Engineer: The target is a bacterial NADH:flavin oxidoreductase/NADH oxidase N-terminal domain-containing protein.

Target sequence: MSRLFSPLTIRGETMPNRVFVSPMCQYSCEDTDGKFSAWHVVHLGSRAVGGAGLVMAEATAVQPEGRISPWDTGIWSDEQIEPLTRVAEAISTKAGFPAIQLAHAGQKASHDRPWNGGGFLDSSRLGWQPVGASPIPFSEDCTP

Starting binder: ERELVYRFRLLGLVFVLRIDEDNRISVRSEDGSVTVRGYAILTDDTYNGVVIVRDPDGNRFLVAILLSEIR

Folding the sequences together gives this model.
């Protein structure tokens, strides 16, 4: 009866309802390798068990330097394929539509988990030099 | 740049995502078996877009694009 529980078609694919789970950063790749983990399967799969028509995995970095934190998920490596496939299967088995948010944090990359203050991490603390959209010249003259 | 280009691995394939200077999205597998097009919206230095990727076996993923601070 409610429109929320009616189907919705997006780009030729029909979602079984309009309850869409948005991406929520989990900061849970404990090996800092970008791989979706058993926690992600439980987290995302449980939303599909609850009846969500689409379940979107968290912001997932297109390159290692694009992660917000060292514990973010990634999609840049063959080793990340199977763990993500397990997440997708958990969602689909429960009639949810699997989704993922591709992300690059740019200058906001290389930061700590929010509950640790969220501060910038240098290389001595698992961090890296963020890569921005503009080239970084050896001179101090930066082009916007 | 005139064009944003990223590679990612999904569904056992390597995809190349391109966003051109007219904000057109192209997602194409390197093996040529899959091609998807869409449009991006640039808001607050963030490209936003949505495409649906399908492999030849019928597996599907909705891919939201949220690429910020790339400039």
């Amino acid at each position: 009866m409610s429109r929320l529980f009616s189907p919705l078609t997006i780009r030729g694919e029909t979602m079984p309802n309009r309850v869409f789970v948005s991406p929520m950063c989990q900061y849970s790749c404990e090996d800092t390798d970008g791989k979706f983990s058993a926690w992600h399967v439980v987290h995302l799969g449980s939303r599909a068990v609850g009846g969500a028509g689409l379940v979107m995995a968290e912001a997932t970095a297109v390159q290692p330097e694009g992660r917000i934190s060292p514990w973010d998920t990634g999609i840049w490596s063959d080793e990340q394929i199977e763990p993500l496939t397990r997440v997708a299967e958990a969602i689909s088995t429960k009639a949810g539509f699997p989704a993922i948010q591709l992300a690059h944090a740019g200058q906001k990359a290389s930061h700590d988990r929010p509950w640790n203050g969220g501060g910038f991490l240098d290389s001595s603390r698992l961090g890296w030099q963020p890569v921005g959209a503009s080239p970084i010249p050896f001179s101090e003259d930066c082009t916007p | 740049e005139r064009e944003l280009v990223y590679r990612f691995r999904l569904l056992g394939l390597v995809f190349v995502l391109r966003i051109d200077e007219d904000n057109r999205i192209s997602v194409r597998s390197e093996d040529g078996s899959v091609t998807v097009r869409g449009y991006a919206i640039l808001t607050d230095d963030t490209y936003n877009g949505v495409v649906i990727v399908r492999d030849p076996d019928g597996n599907r993923f909705l891919v939201a694009i949220l690429l910020s601070e790339i400039r």

Analyst: All structures and binding outcomes here are predicted, not measured.

Engineer: Categorise the first round of binder mutations: lysine in place of Phe8 and Arg54, and glutamate in place of Arg71. Affinity-enhancing, affinity-reducing or affinity-neutral?

Analyst: Predicted to be sharply affinity-reducing. No reliable bound arrangement emerges. Phe8 normally rests against the target's Ile75 and Leu102, a greasy patch that probably suits lysine poorly. Only improvements carry forward, so the starting binder remains the parent sequence.

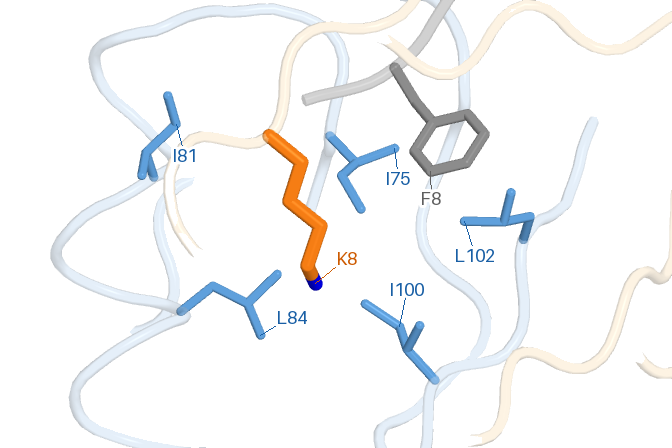
Lysine in place of Phe8, overlaid on the parent's pose, with the old side chain gray, the new orange, and target residues including Ile75 and Leu102 blue. Only one of the repeated predictions is pictured each time, with dashes for its possible hydrogen bonds; only those that persist from model to model count as bonds in the text.

Engineer: Would methionine in place of Leu10, tyrosine in place of Val63 and aspartate in place of Leu66 tighten or loosen the grip?

Analyst: Loosen it greatly, in the prediction. The original residues touch the target's Leu84, Leu102 and Gln101, respectively. Without a credible new complex, the culprit is unclear.

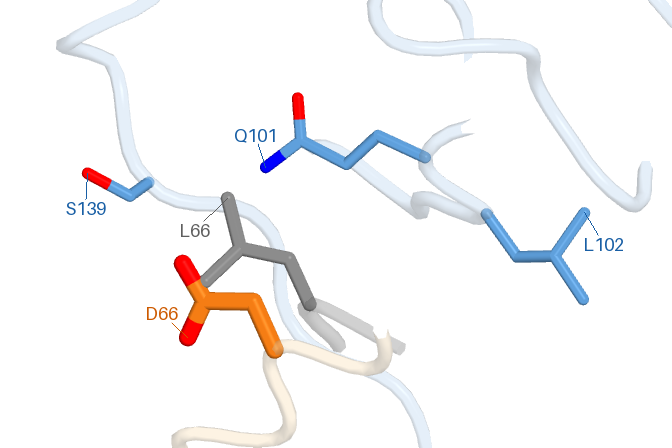
Aspartate in place of Leu66, near target Gln101 and Leu102.

Engineer: How do phenylalanine in place of Tyr6 and valine in place of Ala64 and Ile70 affect recognition?

Analyst: Predicted recognition suffers badly. Phe6 trades the target's His104 for Ala133, and binder Arg9 loses packing against target Trp76 and Ser77. Val64 keeps alanine's contacts, though its branching may shift the fit.

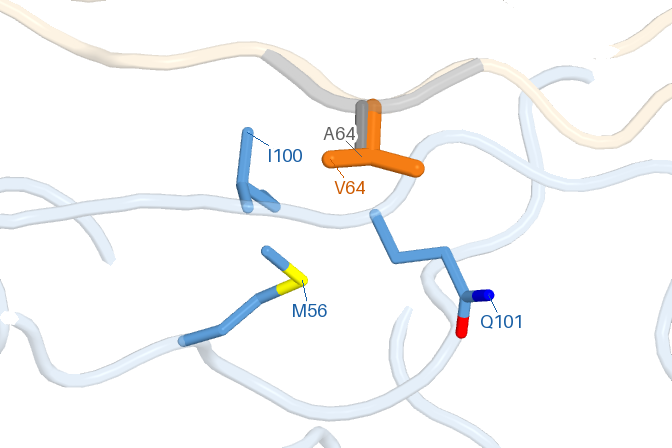
Valine in place of Ala64, near target Met56 and Gln101.

Engineer: Would I regret ordering glutamine in place of Phe8, alanine in place of Arg60 and arginine in place of Leu62?

Analyst: Probably; computed binding gets far worse, with no dependable pose. Alanine cannot keep Arg60's salt bridge to target Glu13, and Arg62 would presumably bury charge among target Ile10, Leu54 and Phe97.

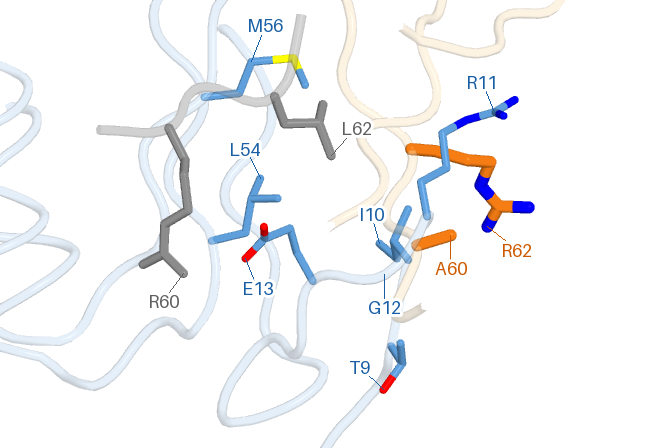
Arginine in place of Leu62 and alanine in place of Arg60, overlaid on the parent's pose near target Ile10, Glu13 and Leu54.

Engineer: Categorise glutamine in place of Arg60 and Glu69, with glutamate in place of Ser68.

Analyst: Affinity-reducing, as modelled. Glu68 gains a salt bridge to target Lys108, but position 60's bridge to target Glu13 becomes a hydrogen bond, and binder Arg54 releases target Arg11's backbone. The losses apparently dominate.

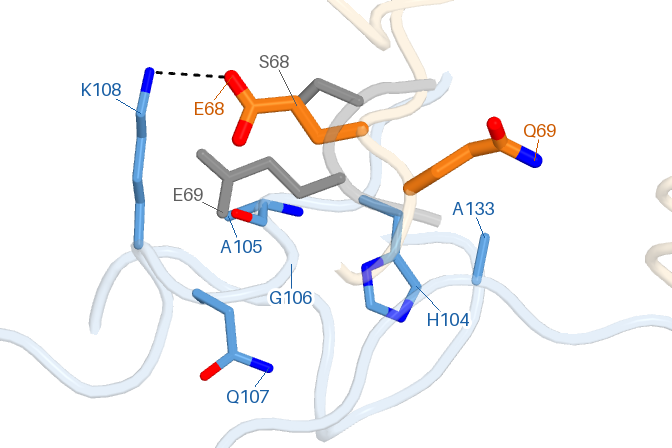
Glutamate in place of Ser68 and glutamine in place of Glu69, near target His104 and Lys108.

Engineer: Does the grip tighten or loosen with alanine in place of Arg7, arginine in place of Leu10 and tyrosine in place of Phe61?

Analyst: It is expected to loosen greatly, and placement becomes uncertain. Leu10 and Phe61 both meet target Leu84, whose nonpolar surroundings may disfavor a charge or hydroxyl.

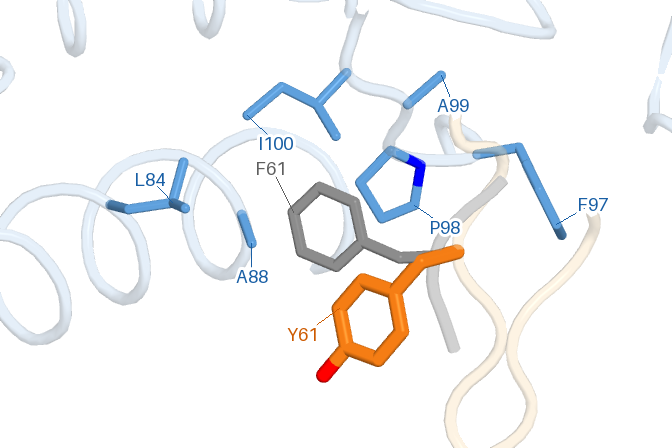
Tyrosine in place of Phe61, near target Leu84, Ala88 and Ile100.

Engineer: What happens to recognition with asparagine in place of Arg60, arginine in place of Ala64 and valine in place of Glu69?

Analyst: Modelled recognition suffers severely, leaving no convincing complex. Ala64 pairs its backbone with target Ile100 and Leu102 while facing Met56, probably leaving little room for arginine.

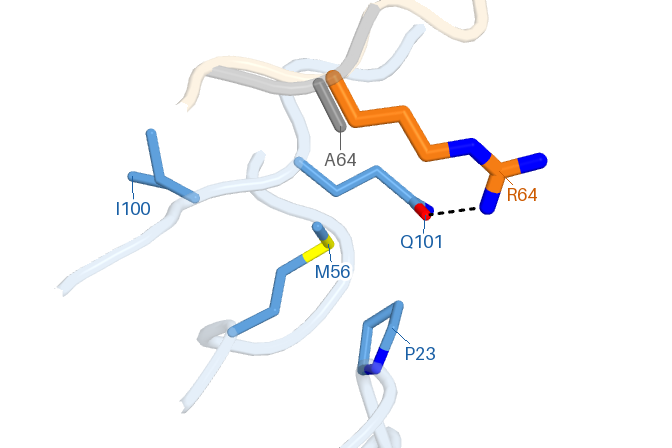
Arginine in place of Ala64, near target Met56 and Gln101.

Engineer: Would I regret isoleucine in place of Leu62, tyrosine in place of Ala64 and valine in place of Leu66?

Analyst: Probably; predicted binding is far worse, without a trustworthy pose. All three lie on the binder strand that pairs with the target's Pro98 to Leu102, and altered bulk may disrupt that pairing.

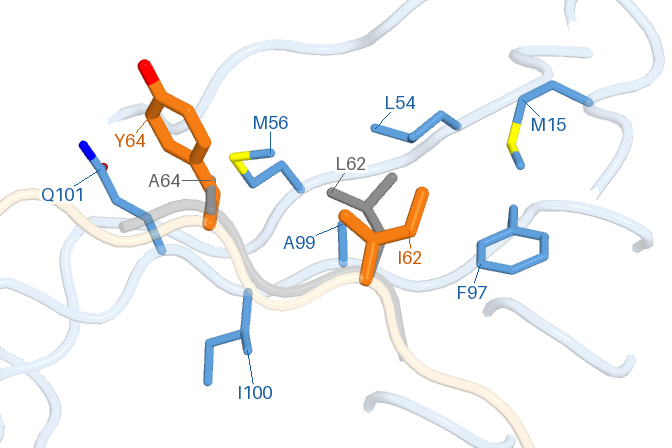
Isoleucine in place of Leu62 and tyrosine in place of Ala64, near target Leu54 and Met56.

Engineer: Categorise aspartate in place of Arg37, Tyr39 and Leu66.

Analyst: Affinity-enhancing, by prediction, so this becomes the parent sequence. Asp66 keeps leucine's contacts and adds hydrogen bonds to target Gln101 and, backbone to backbone, His104. A polar partner plausibly suits glutamine's amide, so the earlier failure involving Asp66 likely arose from Met10 or Tyr63. Positions 37 and 39 make no lasting contact but could contribute indirectly.

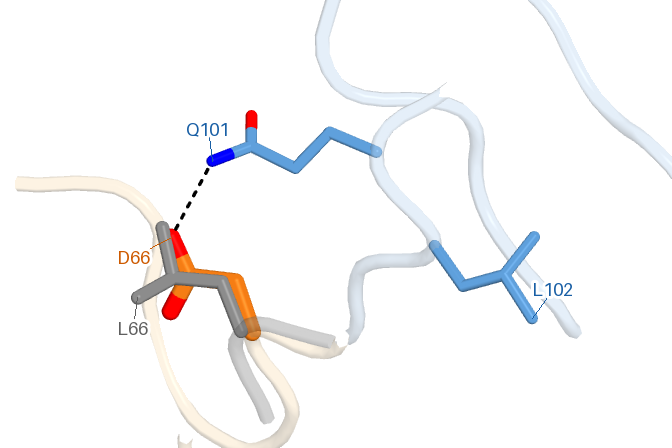
Aspartate in place of Leu66, beside target Gln101 and Leu102.

Engineer: Would alanine in place of Leu62 and glutamate in place of Val63 and Ala64 tighten or loosen the grip?

Analyst: Loosen it drastically, as computed, with no clear bound position. Likely causes are lost packing at 62 and charges beside target Leu102 and Met56.

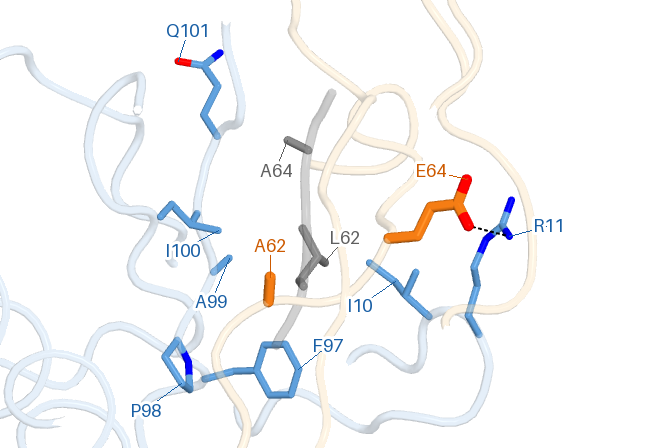
Alanine in place of Leu62 and glutamate in place of Ala64, near target Phe97 and Gln101.

Engineer: How does recognition respond to isoleucine in place of Leu62 and Ala64, with glutamate in place of Asp66?

Analyst: Predicted recognition suffers greatly. Their strand stays paired, but Ile62 trades target Ile10 for Met15, Glu66 loses packing against target Gln101, and binder Arg9 loses its backbone bond to target Ile75. Shape seems to matter even when chemistry is conserved.

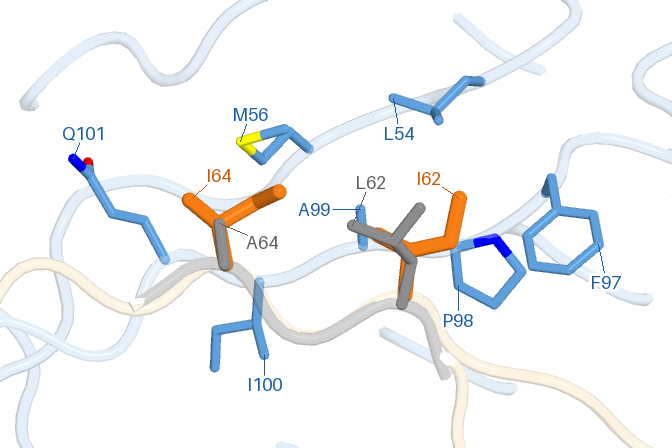
Isoleucine in place of Leu62 and Ala64, near target Leu54, Met56 and Phe97.

Engineer: Would I regret glutamine in place of Leu4, proline in place of Ser68 and arginine in place of Glu69?

Analyst: No, modelled binding improves, making this the parent sequence. Proline, lacking an amide hydrogen, leans against target His104 instead of bonding to its backbone. Binder Asp66 also loses its bond there, and Gln4 and Arg69 make no persistent contact, so the contacts don't readily explain the gain.

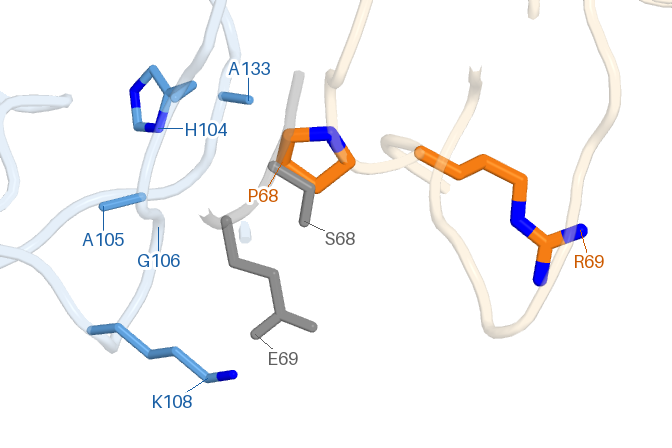
Proline in place of Ser68 and arginine in place of Glu69, near target His104 and Ala133.

Engineer: Categorise this round: glutamate in place of Thr35, isoleucine in place of Val50 and asparagine in place of Arg71.

Analyst: Roughly affinity-neutral in the prediction, so the parent sequence stays. Position 50 keeps its backbone hydrogen bond to target Arg11, and the others remain uninvolved.

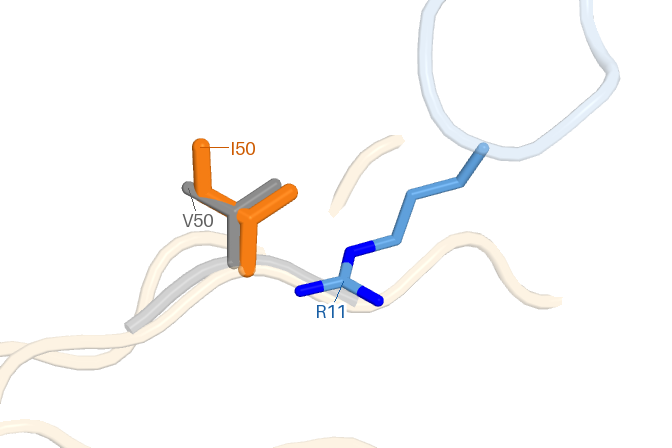
Isoleucine in place of Val50, beside target Arg11.

Engineer: Would proline in place of Tyr6, threonine in place of Val51 and tyrosine in place of Ile52 tighten or loosen the grip?

Analyst: Loosen it greatly, by prediction, and no settled complex appears. Tyr6 touches target Val62 from a strand that proline could distort. Ile52 nestles among target Ile10, Arg11, Glu13 and Phe97, where tyrosine may be too bulky.

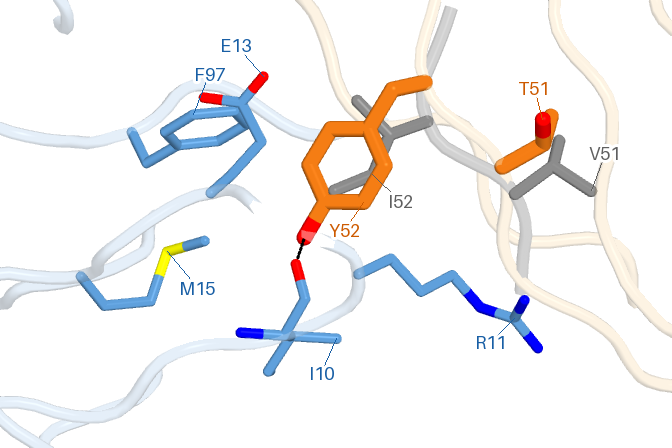
Tyrosine in place of Ile52 and threonine in place of Val51, near target Ile10, Arg11 and Phe97.

Engineer: Could you help me understand how glutamine in place of Gly38, isoleucine in place of Thr43 and alanine in place of Pro68 affect recognition?

Analyst: Modelled recognition looks essentially the same, so the parent sequence is kept. Binder Ala68 and Asp66 recover backbone bonds to target His104, while binder Arg9 loses its bonds to target Ile75 and Trp76, perhaps cancelling the gain. Gln38 only grazes target Arg11, and Ile43 makes no lasting contact.

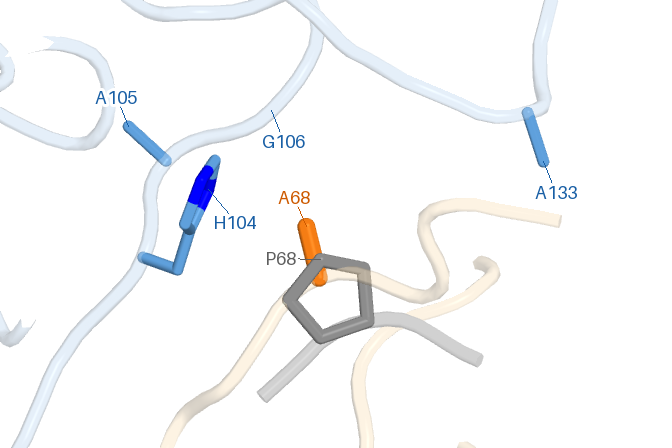
Alanine in place of Pro68, near target His104 and Ala105.

Engineer: Would I regret ordering methionine in place of Ile52 and Phe61, and leucine in place of Ile70?

Analyst: Not really; computed binding is similar, and the parent sequence stands. Met52 loses target Ile10 and Arg11, Met61 loses target Leu84 and Ala88, and Leu70 settles against target Ala133. The remaining hydrophobic packing may suffice.

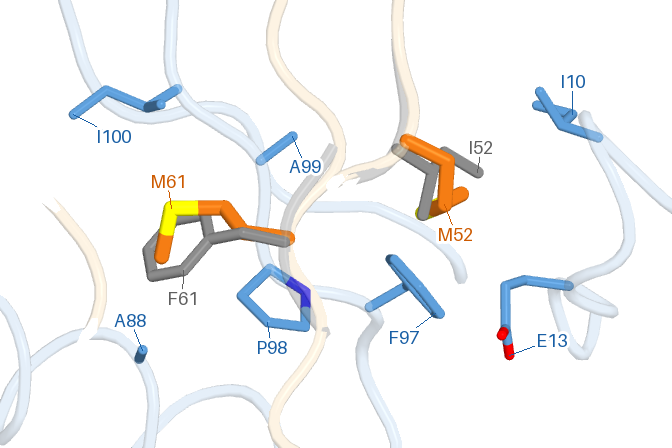
Methionine in place of Phe61 and Ile52, near target Glu13, Phe97 and Ile100.

Engineer: Which design comes out best overall?

Analyst: The one with aspartate in place of Arg37, Tyr39 and Leu66, glutamine in place of Leu4, proline in place of Ser68 and arginine in place of Glu69. It is predicted to bind far better than the starting binder, with a confidently modelled interface.

Final binder: EREQVYRFRLLGLVFVLRIDEDNRISVRSEDGSVTVDGDAILTDDTYNGVVIVRDPDGNRFLVAIDLPRIR

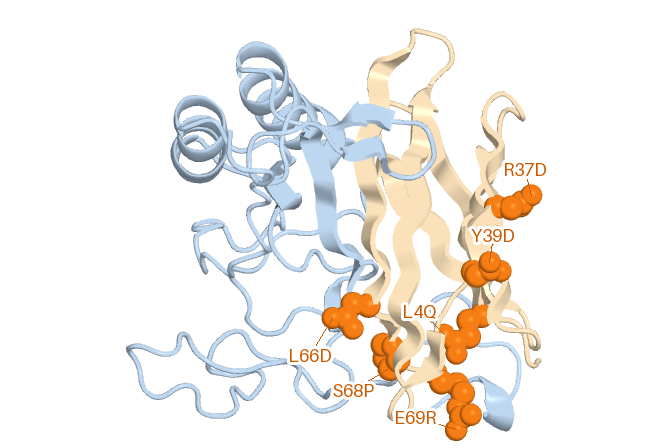
The whole final complex, with the target pale blue, the binder pale orange and the side chains that differ from the start as orange spheres.

Engineer: What does this target want from a binder?

Analyst: The predictions favor a strand whose backbone pairs with target Pro98, Ile100 and Leu102 through binder positions 62, 64 and 66. Mutations always come in groups here, so individual preferences are inferences: leucine at 62 for the nonpolar pocket, small alanine at 64, and aspartate at 66 to bond with target Gln101.

Around that strand, they favor hydrophobic side chains at binder positions 8, 10, 52, 61, 63 and 67, with methionine apparently tolerated at 52 and 61. Arginines suit position 9, facing target Asp78, and positions 54 and 60, facing target Glu13. Proline or alanine fits at 68. They argue against charges in the hydrophobic patches, proline at 6, tyrosine at 52, 61 or 63, and anything larger than alanine at 64.